Biochemist: The target is a DUF1232 domain-containing protein from Methanobacteriaceae: MEVDFKDYYDTLVNNLNCFEGEYDSFIDYGPSLYKLLCDCLNSKQLSSGLRLNISAAIAYYVVPMDIIPEQVFGPYGYIDDIYISVYVLRKVVNQYGYDFLQDLWTDDESIEDVLNTCFEESVKILQDQVDDILSYVGLID

The starting antibody Fv is: VH: QVQLVQSGAEVKKPGSSVKVSCKASGGTFSKYPYHWVRQAPGQGLEWIGRIRLRRGKINYNQKFKGRATITADKSTSTAYMELSSLRSEDTAVYYCARTGTTAGLLLGYWGQGTLVTVSS VL: QIQLTQSPSSLSASVGDRVTITCSASSSVRLLYWYQQKPGKAPKAWIYYTNYLASGVPSRFSGSGSGTDYTLTISSLQPEDFATYYCQQGGGLPLTFGGGTKVEIK

A model of the two together, with the target as the first chain:
């Protein structure tokens, strides 16, 4: 199945562009990480287990279970999404290496540096909530 | 090592304008928002506004909207703040400040400050 | 606009004392930031995300709080801690700072 994620990627970008407040710079990677997850899913190289994990991360971005969480804190609603994305993408790295992701990453930044920054900052903000988030999405029990 | 170097002190008459520069080095200029904060003598910190170069957005404290103009020149890695219709209560040290890739909204990098004195 | 009220506005304490500074927000904020400023100098980044120390900040400093009420604590005051401390929020525009707390060493 070929999936076109462009329309939702544009929605994520537009939400940041239209926000009138301040937000952490790493939140700018929210839409790009969504795109990377989608590109991973389309690659056909991945094991079925990783494809399920990637699908869960993508679903969390698009499911309105938080009822447009960015409306409460604007771009801070992306922090959960970013954390889940990095959690899953680190599983992809563990199996296929950073070069696999780097080839899909469209910016000229190191994907390793992006994942590390996003992980560290999101964990510092989310703190005790990380296990609850992963359990809700179905990535842990 | 990120450095923010501001233009020198200025003495201005009421009704005139001042433009303060902030030259950035040691990083990627366009990735980060640049803020302007002022401090009147013996007073606290007051946010003027911010330019977010990556998104092309500028926001002002409503108190200064209409008088403050924030711009940037990517070719020289320099941010600017211009304040028009100066009054004596605009006498302050004007700082530029920048966030980083980490630590959220923390203004981690500050210029040395530019004293602007408004007197007749 | 979210207003930040710091208390006390100034204090005088001895070397070795435990010092606590409070910052109260007019409405709930997610995360709070702190700066140290010495006379004639630009503010320095001190504490971020409520309780993380900026680079080079001594471990005698700590931050805590949630919702509307936040604190900065110095466990054992040192002579170099003479400064004014400001809290900051940025969840809403404009970015706002507390009025400052001046710490003087007796």
């Amino acid at each position: 199945m070929e999936v076109d994620f462009k329309d939702y990627y544009d929605t994520l970008v537009n939400n940041l562009n239209c926000f009138e407040g301040e937000y952490d710079s790493f939140i700018d990677y929210g839409p790009s990480l969504y795109k990377l997850l989608c590109d991973c899913l389309n690659s056909k190289q991945l094991s079925s287990g990783l494809r399920l994990n990637i699908s869960a991360a993508i679903a969390y971005y698009v499911v309105p279970m938080d009822i447009i969480p960015e409306q409460v804190f604007g771009p801070y609603g992306y922090i959960d999404d970013i954390y889940i994305s990095v959690y899953v993408l680190r599983k992809v790295v563990n199996q296929y290496g950073y070069d696999f992701l780097q080839d899909l990453w469209t910016d000229d930044e190191s994907i390793e540096d992006v994942l590390n920054t996003c992980f560290e900052e999101s964990v510092k903000i989310l703190q005790d909530q990380v296990d609850d988030i992963l359990s809700y999405v179905g990535l842990i029990d | 090592q990120v450095q923010l170097v501001q233009s020198g002190a200025e003495v201005k008459k009421p009704g005139s304008s001042v433009k303060v520069s902030c030259k950035a080095s040691g990083g990627t200029f366009s990735k980060y928002p640049y803020h302007w904060v002022r401090q009147a003598p013996g007073q606290g910190l007051e946010w003027i506004g911010r330019i977010r170069l990556r998104r092309g957005k500028i926001n002002y404290n409503q108190k200064f909207k209409g008088r403050a103009t924030i711009t940037a020149d990517k070719s020289t890695s320099t941010a600017y703040m211009e304040l028009s219709s100066l009054r004596s209560e605009d006498t302050a040290v004007y700082y530029c400040a920048r966030t980083g890739t980490t630590a959220g909204l923390l203004l981690g990098y500050w210029g040395q400050g530019t004293l602007v004195t408004v007197s007749s | 606009q979210i207003q930040l009220t710091q208390s006390p506005s100034s204090l005088s304490a001895s070397v070795g004392d435990r010092v606590t500074i409070t910052c109260s927000a007019s409405s709930s904020v997610r995360l709070l930031y702190w700066y140290q400023q010495k006379p004639g100098k630009a503010p320095k980044a001190w504490i971020y995300y409520t309780n993380y120390l900026a680079s080079g900040v001594p471990s005698r400093f700590s931050g805590s709080g949630s919702g509307t009420d936040y604190t900065l604590t110095i466990s054992s005051l040192q002579p170099e801690d003479f400064a004014t401390y400001y809290c900051q929020q940025g969840g809403g525009l404009p970015l706002t700072f507390g009025g400052g707390t001046k710490v003087e060493i007796k």

Structural biologist: All structures and outcomes here are computed, so the verdicts describe predicted interfaces, with no measurements behind them.

Biochemist: Numbering the heavy chain (HC) and light chain (LC) each sequentially, what does HC T102W do?

Structural biologist: HC T102, in CDR-H3, rests against target E121. With tryptophan there, the design is a far poorer predicted binder than the start, which remains the current lead. No reliable pose emerges; perhaps the loop, as it stands, cannot accommodate the large ring.

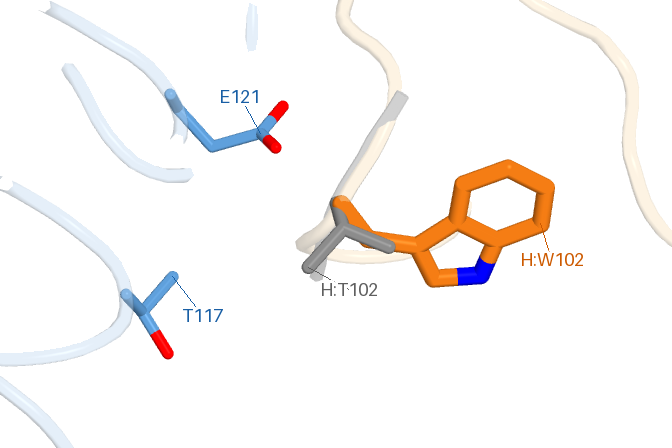
HC T102W is overlaid on the earlier pose near target T117 and E121, with the old side chain gray, the new one orange and target residues blue. Throughout, dashed lines are the polar contacts of just the one model drawn; a bond that most other predictions lack is treated as absent in the text.

Biochemist: What about HC G104S with LC Y52N?

Structural biologist: HC G104 grazes target D24 and E121, while LC Y52, in CDR-L2, lies against target K124. The pair makes a much poorer predicted binder, with no convincing placement. Losing the ring against lysine's hydrocarbon stem may matter, but the two effects cannot be separated.

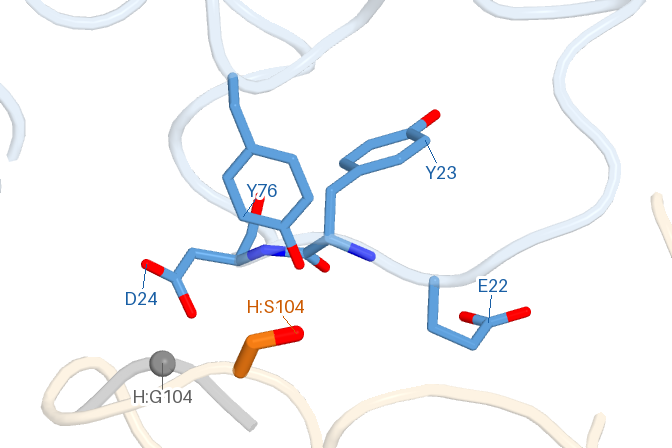
HC G104S is shown with target E22, Y23, D24 and Y76.

Biochemist: And HC R52I with HC K57I, in CDR-H2?

Structural biologist: HC R52 forms a salt bridge with target E22, and both touches target Y23 and hydrogen-bonds to its backbone. HC K57 pairs with target E20. This variant is a far poorer predicted binder and lacks a trustworthy pose. Isoleucine carries no charge, so it probably leaves those acids without partners.

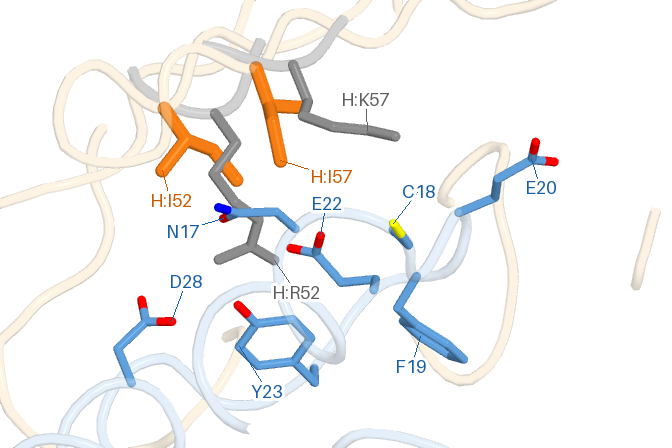
HC R52I and K57I appear among target N17, C18, F19, E20, E22, Y23 and D28.

Biochemist: How does HC G100T fare alongside LC Y52D?

Structural biologist: The glycine just brushes target S25, and the tyrosine leans on target K124. The result is a much poorer predicted binder than the current lead, with its position unresolved. Aspartate could in principle pair with lysine, but the missing ring or the added bulk in CDR-H3 may outweigh that.

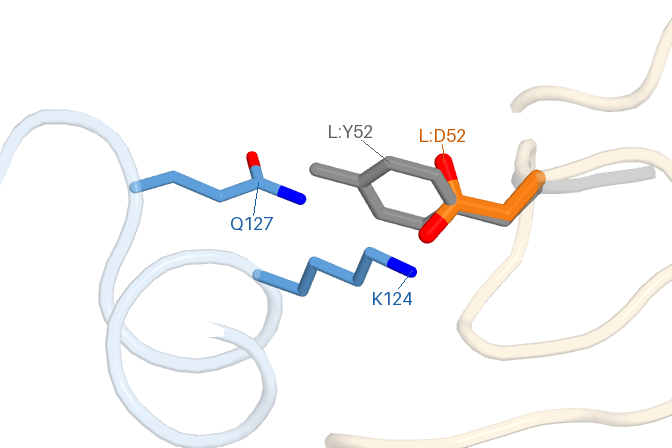
LC Y52D is overlaid on the earlier pose beside target K124 and Q127.

Biochemist: What happens with HC G104N alone?

Structural biologist: It replaces the glycine skimming target D24 and E121, and gives a far poorer predicted binder. There is no dependable pose, and such faint original contacts do not explain the size of the drop.

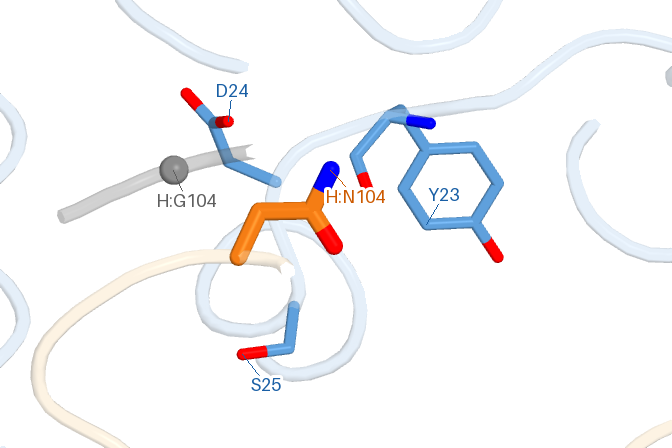
HC G104N is shown near target Y23, D24 and S25.

Biochemist: Suppose HC R52Y comes with LC G90L?

Structural biologist: The arginine engages target E22 and Y23, and LC G90, in CDR-L3, only just reaches that same glutamate. Again we get a much poorer predicted binder that cannot be placed reliably. Lost positive charge or crowding by leucine could be responsible.

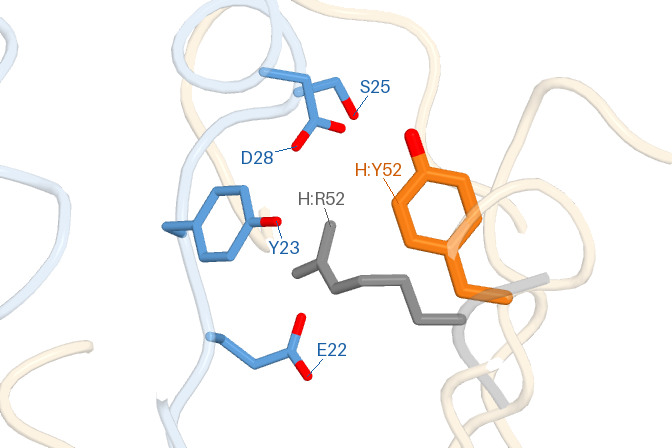
HC R52Y is overlaid on the earlier pose with target E22, Y23, S25 and D28.

Biochemist: And the round combining HC H35S and HC K57R?

Structural biologist: HC H35, in CDR-H1, sits against target E22, and HC K57 bridges to target E20. This too is a far poorer predicted binder, so the start remains the current lead. No pose is credible. Since arginine keeps the charge, I suspect the lost histidine, though arginine's different shape could also matter.

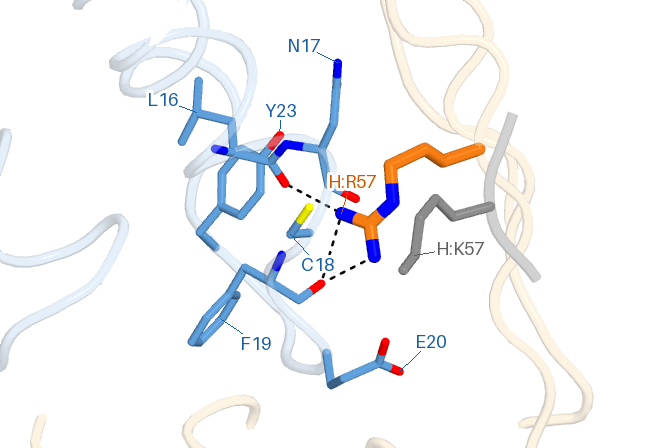
HC K57R appears with target L16, N17, C18, F19, E20 and Y23.

Biochemist: What does LC L93Y do?

Structural biologist: This CDR-L3 leucine lies against target E20 and G21. The substitution yields a far better predicted binder, which becomes the current lead. The tyrosine itself makes no consistent target contact. HC R50 gains a hydrogen bond to the target E20 backbone while losing its packing against target E22, and HC N59 gains a hydrogen bond to E22. The benefit may therefore be indirect, through how the antibody seats this acidic loop.

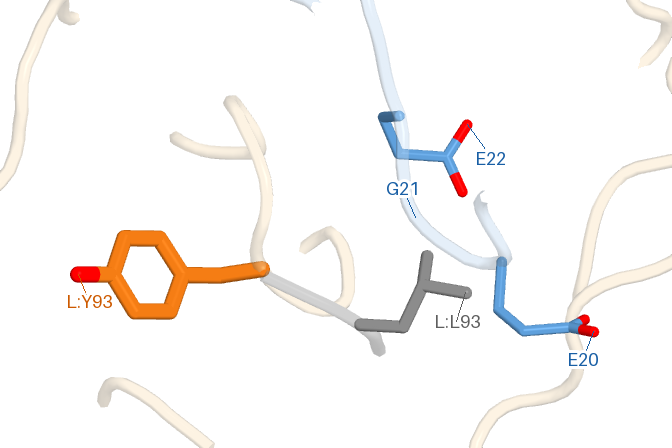
LC L93Y is shown beside target E20, G21 and E22.

Biochemist: On that background, what about HC G104N with LC R30F?

Structural biologist: HC G104 lightly touches target D24 and E121, and LC R30, in CDR-L1, rests on target Y76. Together they make a better predicted binder, and both carry forward. The phenylalanine nestles among target I68, F73, Y76, I79 and I125, while the asparagine meets target D24. HC R52 gains a salt bridge to target D28, though HC K31 loses one to target E109. Covering that hydrophobic patch plausibly drives the gain, since G104N alone hurt earlier, but the background has changed and R30F is not isolated.

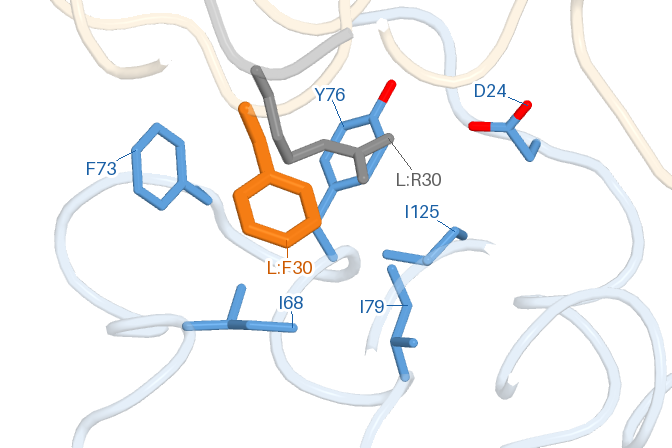
LC R30F is shown with target D24, I68, F73, Y76, I79 and I125.

Biochemist: How about HC R50K plus LC G90Y?

Structural biologist: Both positions engage target E22, the arginine through a salt bridge and the glycine through a hydrogen bond between backbones. Against the current lead, this is a much poorer predicted binder. Both interactions survive, and both new side chains press against E22. However, HC W47 loses its contact there, and HC N59 loses hydrogen bonds to target E20 and E22. The substitutions may disturb the network around this loop.

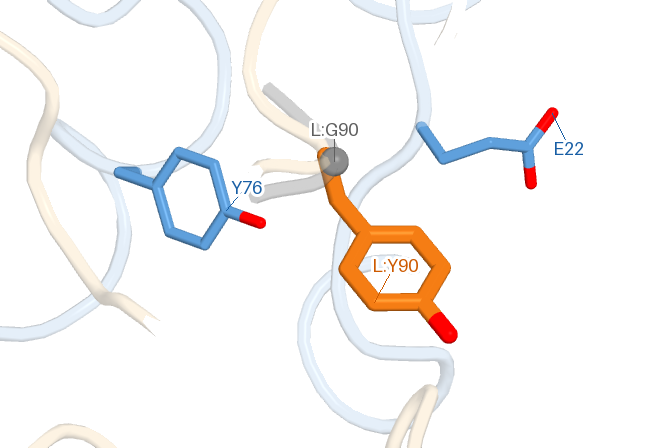
LC G90Y appears with target E22 and Y76.

Biochemist: What comes of HC T102W together with HC A103G?

Structural biologist: In the current lead, HC T102 merely grazes target S25 and F26. HC A103 bonds to both, backbone to backbone, and touches target E121. The variant is a better predicted binder and takes over as the current lead. Tryptophan lies against target F26, Y29, D113, V114 and T117, hydrogen-bonding to D113 and T117, while glycine keeps the backbone bonds. HC K31 gains a salt bridge to target D113, and HC R55 trades target D28 for D107. Glycine may give the ring the room or flexibility it lacked in the first round, although the intervening substitutions could also contribute.

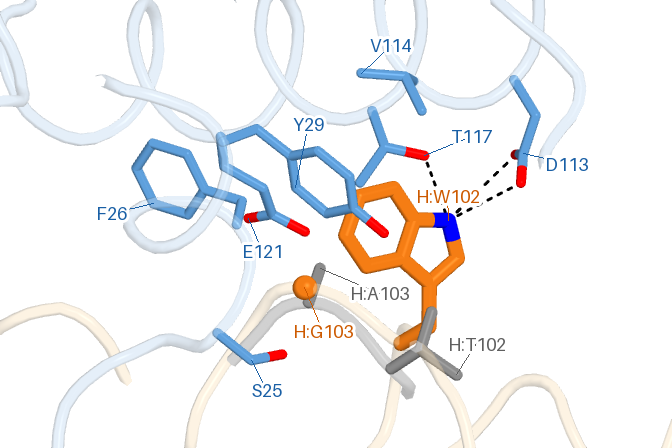
HC T102W and A103G are shown with target S25, F26, Y29, D113, V114, T117 and E121.

Biochemist: And LC N51R with LC Y52N?

Structural biologist: LC N51 hydrogen-bonds to target Q127, while LC Y52 lies along target K124 and bonds to its backbone. Changing both gives a poorer predicted binder. Arginine touches Q127 without the hydrogen bond, and the new asparagine scarcely reaches either residue. That looser fit probably contributes, as may the loss of the HC salt bridges to target D107 and D113.

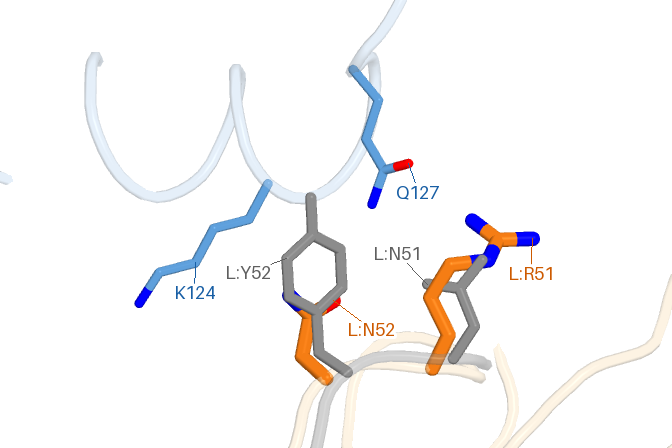
LC N51R and Y52N appear beside target K124 and Q127.

Biochemist: What is the effect of LC L31H?

Structural biologist: The leucine contacts target Y76 and I125. The histidine version is a poorer predicted binder, so the current lead stands. It keeps both contacts and adds a hydrogen bond to target D24, but HC bonds to target D107 and D113 disappear. A polar ring may suit this hydrophobic surface less well.

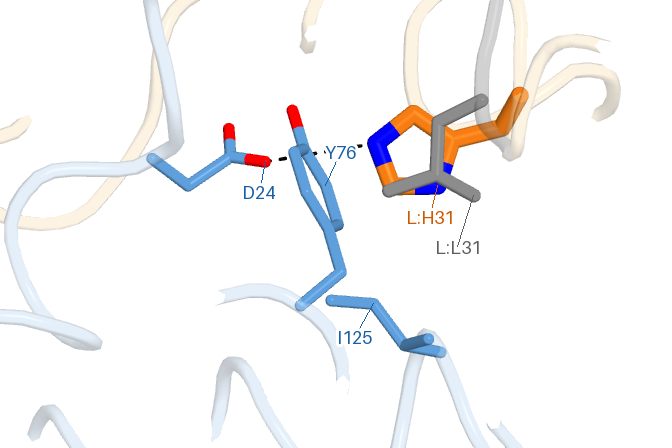
LC L31H is shown with target D24, Y76 and I125.

Biochemist: And LC F30Y with LC G91K?

Structural biologist: LC F30 occupies the hydrophobic patch around target Y76, and LC G91 shares a backbone hydrogen bond with target E22. A far poorer predicted binder results, with no reliable pose. Burying a hydroxyl could be costly, as could forcing lysine into a close backbone contact; this round cannot tell us which.

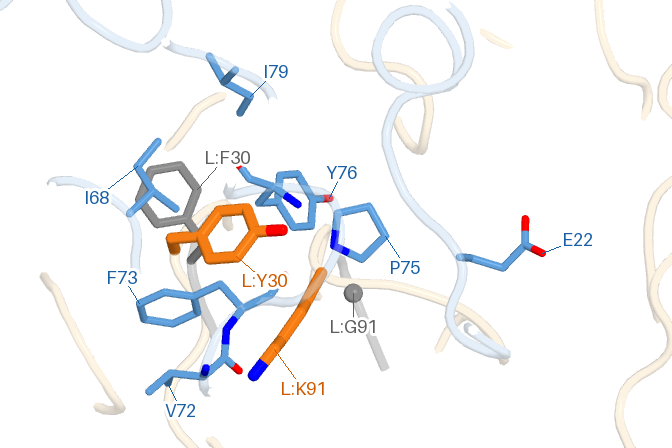
LC F30Y and G91K are overlaid on the earlier pose near target E22, I68, F73, Y76 and I79.

Biochemist: Which design ranks highest overall?

Structural biologist: The one carrying HC T102W, A103G and G104N with LC R30F and L93Y, a far better predicted binder than the start: VH: QVQLVQSGAEVKKPGSSVKVSCKASGGTFSKYPYHWVRQAPGQGLEWIGRIRLRRGKINYNQKFKGRATITADKSTSTAYMELSSLRSEDTAVYYCARTGTWGNLLLGYWGQGTLVTVSS VL: QIQLTQSPSSLSASVGDRVTITCSASSSVFLLYWYQQKPGKAPKAWIYYTNYLASGVPSRFSGSGSGTDYTLTISSLQPEDFATYYCQQGGGYPLTFGGGTKVEIK

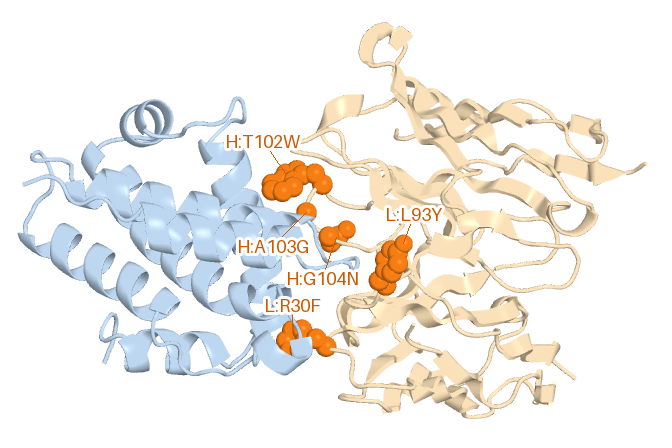
The final complex has the target in pale blue, the binder in pale orange and side chains differing from the start as orange spheres.

Biochemist: So what does this target want from a binder?

Structural biologist: The predictions favor two aromatic anchors. One is phenylalanine at LC 30, on target I68, F73, Y76, I79 and I125, with leucine beside it at LC 31. The other is tryptophan at HC 102, against target F26, Y29 and V114, favored only in the setting that includes glycine at HC 103.

Around them, they favor positive side chains facing the target's acids: HC R50 at E22, HC R52 at D28, and HC K31, R54 and R55 across D107, E109 and D113. Tyrosines at LC 49 and 52 cover target K124, HC N59 and LC N51 supply hydrogen bonds, and tyrosine is preferred to leucine at LC 93.

They disfavor histidine at LC 31 and, judging only from paired substitutions, removing CDR-H2 charges, losing the LC Y52 ring or enlarging the glycines at LC 90 and 91 beside target E22.